Engineer: The target is a DUF6659 family protein from Nitrosopumilus sp.: MTVLHSSNLNRLEEECNTILENDKIKFVGVINSLGNLIAGGFRKGIVQVVTDEVQKMMYMQLKLDLNMRKEYDELFGSVNYVVSNRKNADKISIPIGTYMILVITETNFDHELTIKKITSTFKPILDNYT

The starting nanobody, numbered sequentially like the target: QVQLQESGGGLVQAGGSLTLSCAVSGLTSNNYVMGWFRQAPGKEREFVAAIRWAVGSAYYTDSVKGRFTISRDNAKNTVFLQMNSLKPEDTAVYYCAARRSGYGYYYGSVEDVDYWGQGTQVTVSS

A model of the two together, with the target as the first chain:
Amino acid sequence: MTVLHSSNLNRLEEECNTILENDKIKFVGVINSLGNLIAGGFRKGIVQVVTDEVQKMMYMQLKLDLNMRKEYDELFGSVNYVVSNRKNADKISIPIGTYMILVITETNFDHELTIKKITSTFKPILDNYT
Amino acid sequence: QVQLQESGGGLVQAGGSLTLSCAVSGLTSNNYVMGWFRQAPGKEREFVAAIRWAVGSAYYTDSVKGRFTISRDNAKNTVFLQMNSLKPEDTAVYYCAARRSGYGYYYGSVEDVDYWGQGTQVTVSS
Repeated sequence: MTVLHSSNLNRLEEECNTILENDKIKFVGVINSLGNLIAGGFRKGIVQVVTDEVQKMMYMQLKLDLNMRKEYDELFGSVNYVVSNRKNADKISIPIGTYMILVITETNFDHELTIKKITSTFKPILDNYT
Repeated sequence: QVQLQESGGGLVQAGGSLTLSCAVSGLTSNNYVMGWFRQAPGKEREFVAAIRWAVGSAYYTDSVKGRFTISRDNAKNTVFLQMNSLKPEDTAVYYCAARRSGYGYYYGSVEDVDYWGQGTQVTVSS
């Protein structure tokens, strides 16, 4: 089990804040294997429409989905990301080791550059703890 | 609703150590970021350290890294700030702070703090 040092947690928070400077991004967060948000969160001023308990269940459902997709990694390679496009929002799940980066955006968001930036930024931070 | 009470401040010589405590009541969940801010005479209140209550992960302003350690004890509902190698520039009123988790954390943003303690004076003599 990898344990993050405080300097890297500062780095995760700072990078999440930078990503939230894009006003089309409502949420960016780092979620651990237990479904806890360890860095980031909603943009200031966004009203949460679900309870904290429902939000954690949604994190766990997204993590479970990513884990179930690993069944075919030997055939197709590992999952880079999953996008859920809905009428009112997009949700992007990016697996990095045992962590998940969750991004919530306006619907039909042009996500490729944002995913590339997130992956290149967060992977070195999260991978350096083995 | 959330109430914060600091203790442990006082006068200490440069190079010395001090531990601040913050008694926390009224938390309705684990979804809080607890922290310490400080305000020196004539200066703006500034961020010192924070800890996510649920996971215990901590982060610090640069000027205190390696010298200060924030921690929490869930059983005692207490947040601590261990201050070592104190310098005269650490002299300030130290405030316990709380904000709801689930929002991005913005360093130095006193405007994002939901609850403040009353403060405890720390004086470091040269």

Analyst: All structures and outcomes here are computed, and no experiment confirms them.

Engineer: The first trial is G102Y, in the binder's CDR3. The glycine makes a backbone hydrogen bond with target F42. Real talk, is this bad news for predicted binding?

Analyst: No, good news: predicted binding rises, making this the running best. Tyrosine keeps that bond and rests against target F42 and Q48, probably covering surface that glycine leaves bare. Binder Y103 also gains contact with target R43 and K44.

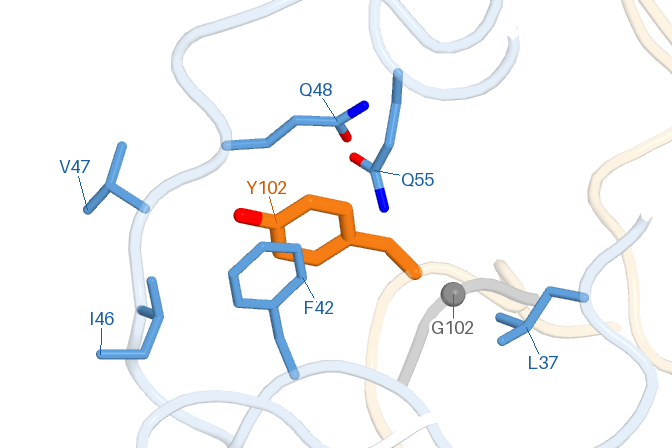
G102Y near target F42 and Q48, with the old side chain gray, the new one orange and target residues blue. Each close-up shows one of several predicted models, with close polar atoms joined by dashes; a bond that most other predictions lack is treated as absent in the text.

Engineer: Next come Y59L in CDR2, Y102F and Y103L. Binder Y59 touches target N10 and E14, Y102 meets F42 and Q48, and Y103 lies along F42, R43, K44 and I46. Is this variant predicted to bind more strongly?

Analyst: No, far more weakly, with no reliable placement. Losing these tyrosines' hydroxyls or ring surface may matter, but their effects are inseparable.

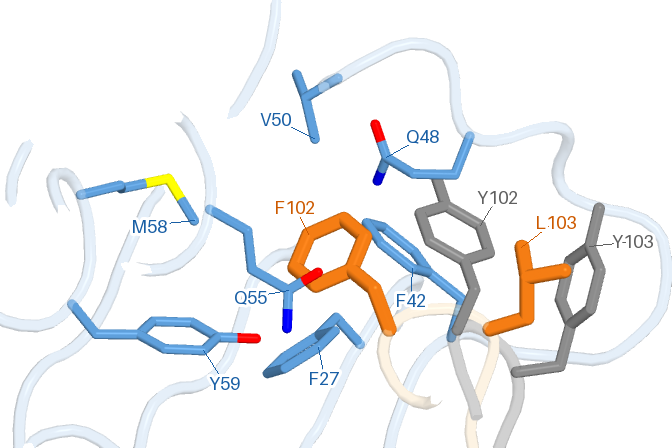
Y102F and Y103L near target F42, Q48 and Q55.

Engineer: Take R52K in CDR2. The arginine forms a salt bridge with target E13, touches I38 and A39, and hydrogen-bonds to G40's backbone. Does lysine enhance modelled binding?

Analyst: No, it reduces it sharply, leaving the docking uncertain. Charge alone seems insufficient: arginine's branched tip can probably hold side chain and backbone together in a way lysine cannot.

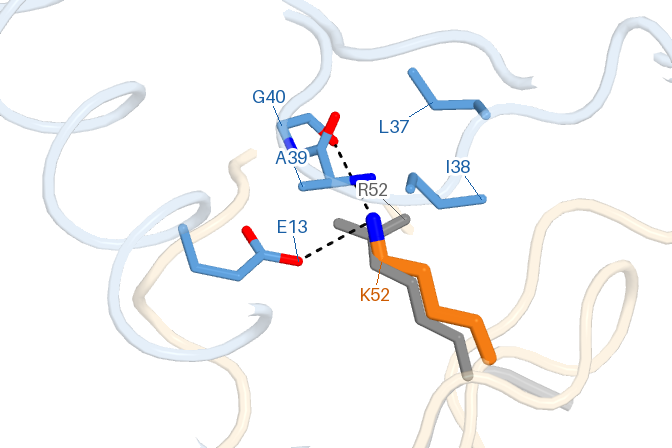
R52K near target E13, I38, A39 and G40.

Engineer: Now S57H with Y103D. Binder S57 touches target L9 and bonds to I38's backbone, while Y103 lies against F42 and bonds to I46's backbone. Is this a predicted improvement over the running best?

Analyst: No, a big step backward, without a trustworthy pose. Aspartate may be a poor replacement for a ring beside target F42, though histidine could also be responsible.

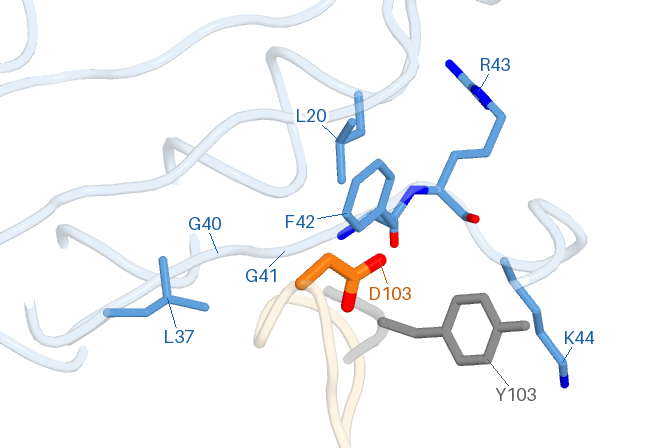
Y103D laid onto the earlier pose, near target F42, R43 and K44.

Engineer: What about S57M, Y59R and Y107N? Binder S57 meets target L9 and I38, Y59 touches N10 and bonds to E14, and Y107 has no steady contact. Bad news for predicted binding?

Analyst: No, predicted binding rises, and all three carry forward. Binder M57 nestles against target L9 and I38, R59 runs along L9, N10 and E13 and hydrogen-bonds to N10, and N107 grazes N17. Methionine plausibly suits the greasy patch and arginine the polar helix face, though neither is isolated here.

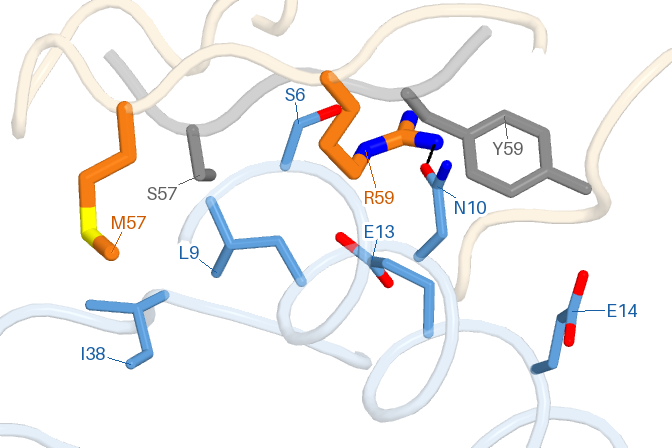
Y59R and S57M near target L9, N10, E13 and I38.

Engineer: Next are N30D in CDR1, A58G, Y105G and Y106N. Binder N30 has no steady contact, A58 skims target S6 and L9, and both tyrosines brush N17. Is stronger binding predicted?

Analyst: Yes, it appears stronger, and this becomes the running best. Binder G105 now makes a backbone hydrogen bond to target N17, while the other three positions change little in their contacts. Shedding bulk may let the loop settle, but the credit belongs to the group.

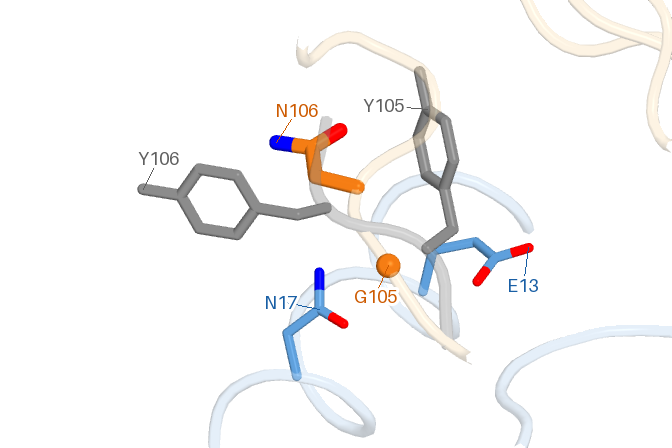
Y105G and Y106N near target E13 and N17.

Engineer: Consider R59F. The arginine spans target S6, L9, N10 and E13 and hydrogen-bonds to N10. Does phenylalanine enhance modelled binding?

Analyst: No, it reduces it greatly. The ring touches only target L9 and N10 and cannot replace that hydrogen bond. Binder Y60 also loses its backbone bonds to target S6 and N10, suggesting that arginine helps seat its neighbor.

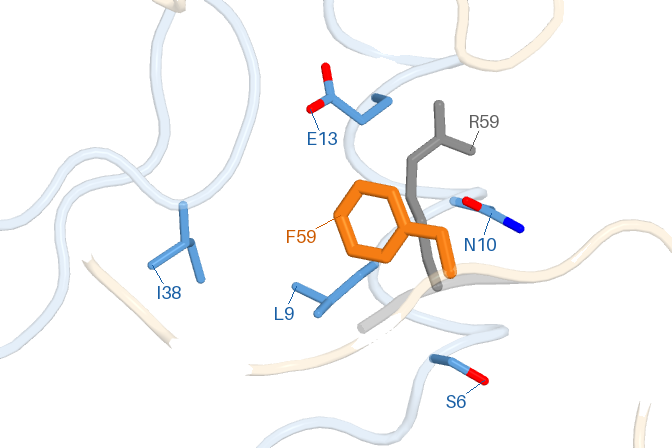
R59F near target S6, L9, N10 and E13.

Engineer: And R59H, replacing the same arginine along that helix: a predicted improvement?

Analyst: No, a step backward, though a smaller one. Histidine touches only target L9, and binder Y60 loses the same bonds. Polarity without arginine's reach seems inadequate.

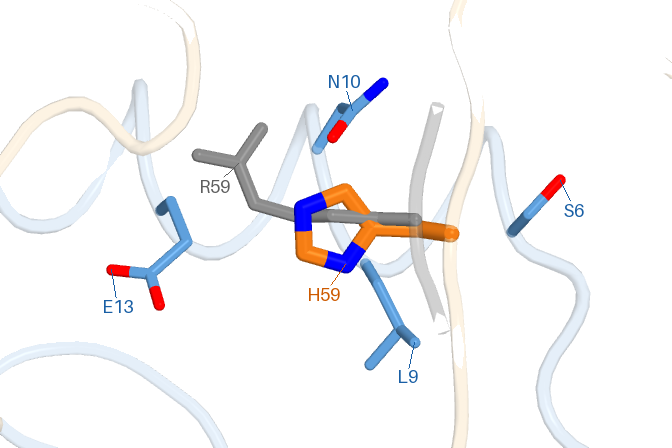
R59H near target S6, L9, N10 and E13.

Engineer: Now R59Y, Y102G, Y103V and G105Y. Binder R59 lines the helix, both tyrosines rest on target F42, and G105 bonds to N17. Real talk, bad news in the predictions?

Analyst: Yes, predicted binding suffers badly, and the pose shifts. Binder V103 moves toward target C16, N17 and L20 and takes over the backbone pairing with F42, while Y105 meets K44. Binder Y59 and G102 keep only glancing contact, so the rearrangement apparently cannot replace the lost anchors.

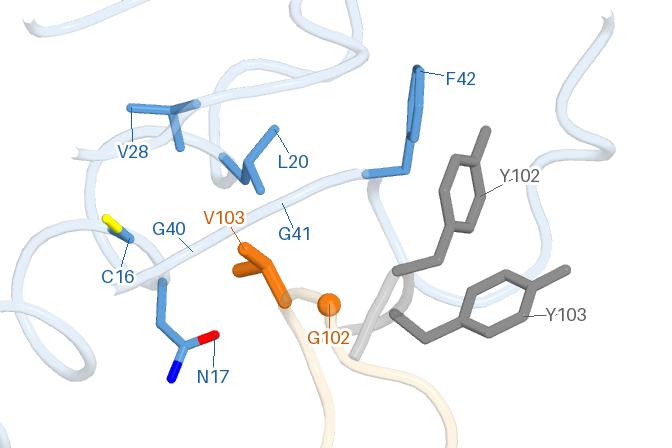
Y103V and Y102G, with the old binder laid onto the new pose, near target C16, N17, L20 and F42.

Engineer: Take R52K, R59T and Y102G. The old residues hold target E13, N10 and F42, respectively. Is this predicted to bind more strongly?

Analyst: No, far more weakly, with no dependable pose. R52K did that alone earlier, so it may suffice as an explanation.

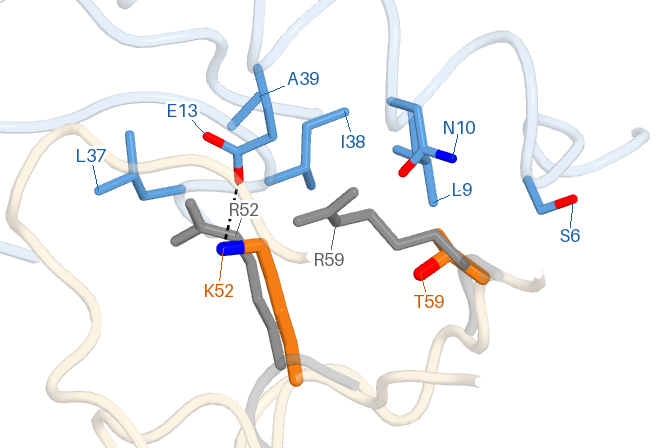
R52K and R59T near target N10, E13 and I38.

Engineer: Next are R59Y, G104T and E111Q. Binder R59 bonds to target N10, G104 pairs backbones with F42, and E111 makes a backbone-mediated bond with K44. Do they enhance modelled binding?

Analyst: No, they reduce it. Binder T104 keeps the pairing, bonds to target N17 and touches L20 and G41. However, Y59 covers less of the target helix and Q111 loses steady contact, which may outweigh those additions.

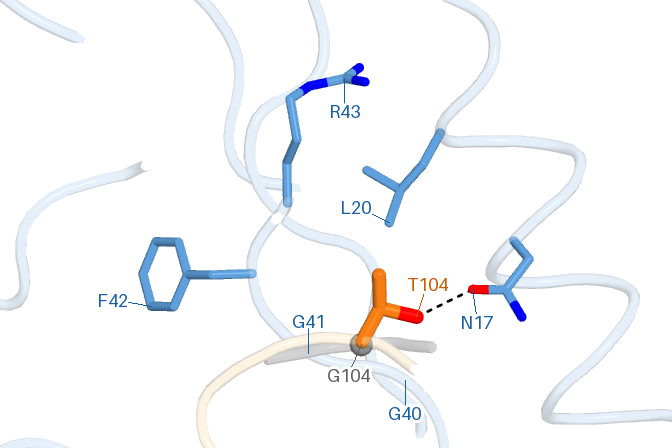
G104T near target N17, L20, G41 and F42.

Engineer: How about S29R in CDR1 with N106G? Binder S29 hydrogen-bonds to target D52, and N106 brushes N17. A predicted improvement over the running best?

Analyst: Yes, an improvement, and both are kept. Binder R29 has no steady contact and G106 only skims target E13 and N17. The benefit may be indirect: binder D30 gains a backbone bond with target K56, and N31 gains bonds to E53 and K56.

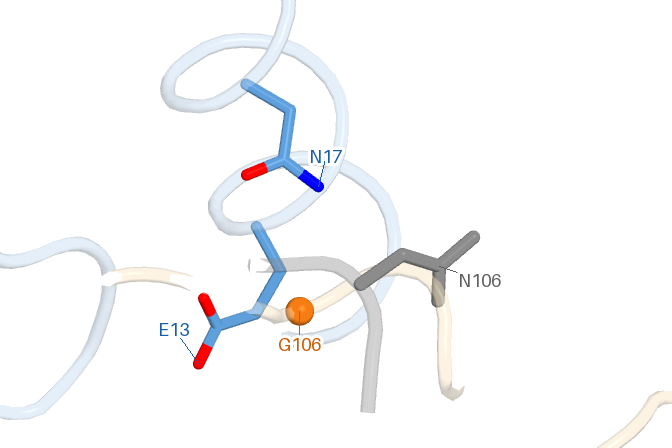
N106G near target E13 and N17.

Engineer: Now Y102G with G106Y. Binder Y102 rests against target F42, Q48 and Q55, while G106 skims E13 and N17. Bad news for predicted binding?

Analyst: Yes, it suffers heavily in the model. Binder G102 keeps only the backbone bond, Y106 finds no steady partner, and CDR1 loses its bonds to target K56. The first trial suggests the missing ring is part of the cost.

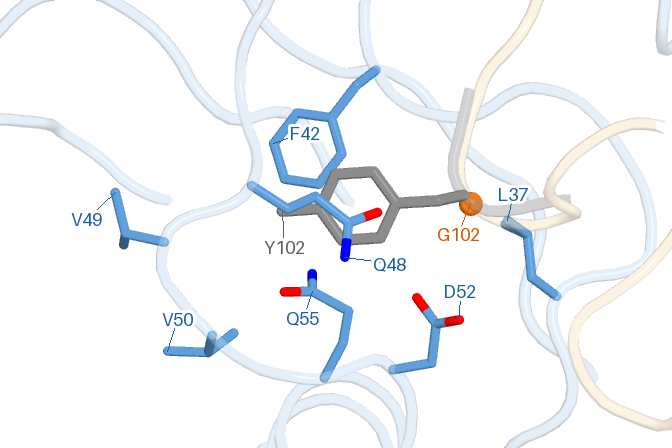
Y102G near target F42, Q48 and Q55.

Engineer: Consider N31L, V55F, G104N and G106A. Binder N31 bonds to target D52, E53 and K56, V55 touches I38, G104 pairs with F42, and G106 grazes N17. Is stronger binding predicted?

Analyst: No, it appears much weaker. Binder F55 still meets target I38, but L31 and A106 lack steady contact, and N104 loses the F42 pairing. The missing hydrogen bonds are a likely cause, as leucine's side chain can supply none.

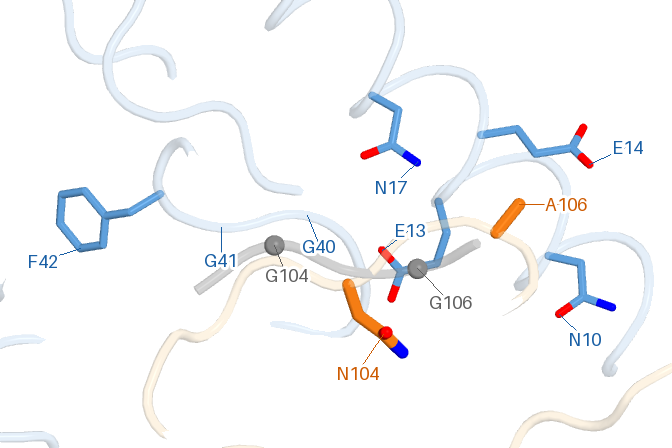
G104N and G106A near target E13, N17 and F42.

Engineer: Next, R52M and G104M. Binder R52 holds target E13 and the backbone of I38 and G40, while G104 pairs with F42. Do they enhance modelled binding?

Analyst: No, they reduce it severely, and no convincing complex emerges. Methionine cannot make arginine's salt bridge, and it may also crowd position 104.

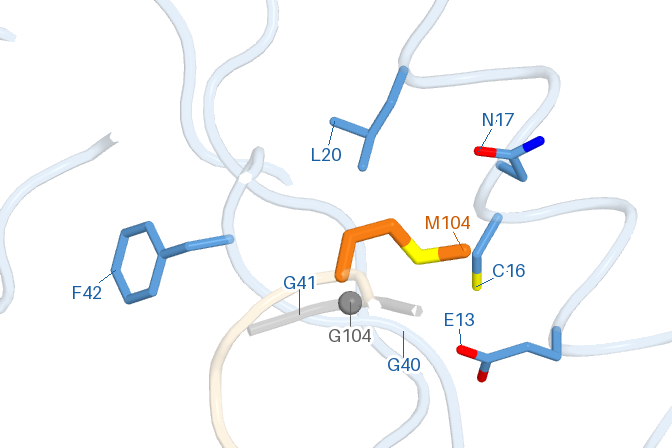
G104M near target N17, L20, G41 and F42.

Engineer: Take G58S, Y102F and N107F. Binder G58 skims target S6 and L9, Y102 covers F42, Q48 and Q55, and N107 brushes E14 and N17. A predicted improvement?

Analyst: No, a step backward. Binder S58 and F102 keep their predecessors' contacts, F107 has no steady partner, and CDR1 loses its bonds to target E53 and K56. The local contacts don't reveal which substitution is responsible.

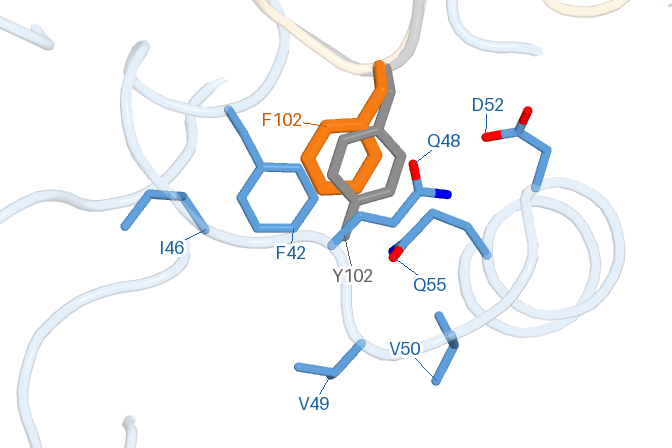
Y102F near target F42, Q48 and Q55.

Engineer: Now R99L and N107R in CDR3. Binder R99 grazes target E13, and N107 brushes E14 and N17. Real talk, bad news for predicted binding?

Analyst: Yes, predicted binding drops steeply. Binder L99 has no steady contact, R107 only skims target N17, and the same CDR1 bonds vanish, although binder D112 gains a salt bridge with target K44. Such light contacts hardly explain the drop, so loop shape or charge may matter.

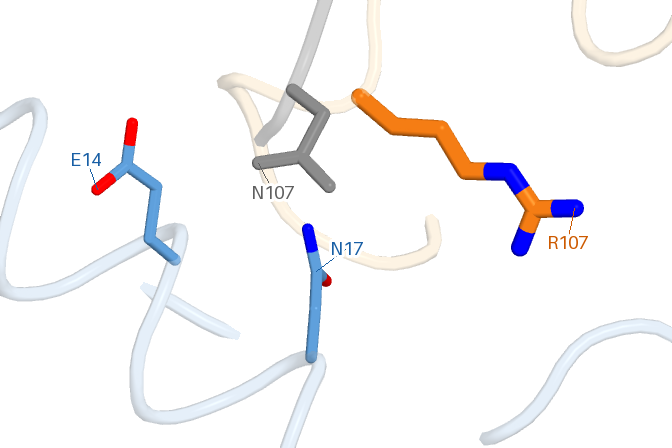
N107R near target E14 and N17.

Engineer: Which design is best overall?

Analyst: The one from the S29R and N106G trial, with a confidently modelled interface and far better predicted binding than the start. It carries S29R, N30D, S57M, A58G, Y59R, G102Y, Y105G, Y106G and Y107N: QVQLQESGGGLVQAGGSLTLSCAVSGLTRDNYVMGWFRQAPGKEREFVAAIRWAVGMGRYTDSVKGRFTISRDNAKNTVFLQMNSLKPEDTAVYYCAARRSYYGGGNGSVEDVDYWGQGTQVTVSS

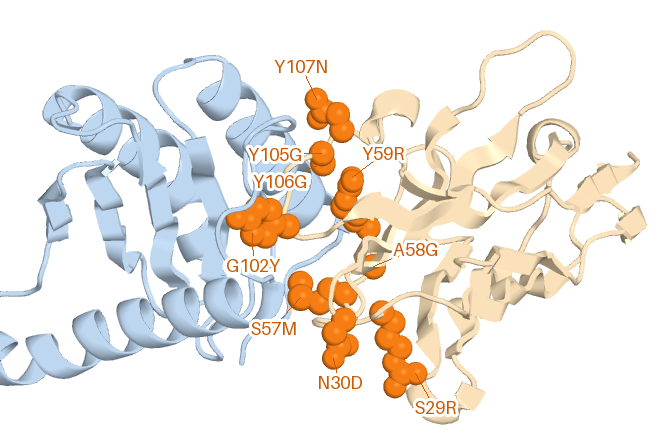
The final complex, target pale blue and binder pale orange, with side chains that differ from the start as orange spheres.

Engineer: What does this target want from a binder?

Analyst: The predictions favor arginine at binder position 52, for target E13 and the nearby backbone, and at 59, along the helix around target N10. They favor a ring at 102 against target F42 and Q48, with backbone pairing to F42 from 102 and 104.

On evidence from combined substitutions, they also favor binder Y103 beside target F42, a hydrophobic residue at 57 by target L9, a polar one at 31 for target D52, E53 and K56, and small residues at 104 to 106. They argue against lysine at 52, rings in place of R59, glycine at 102, and changes that loosen CDR1's hydrogen bonds.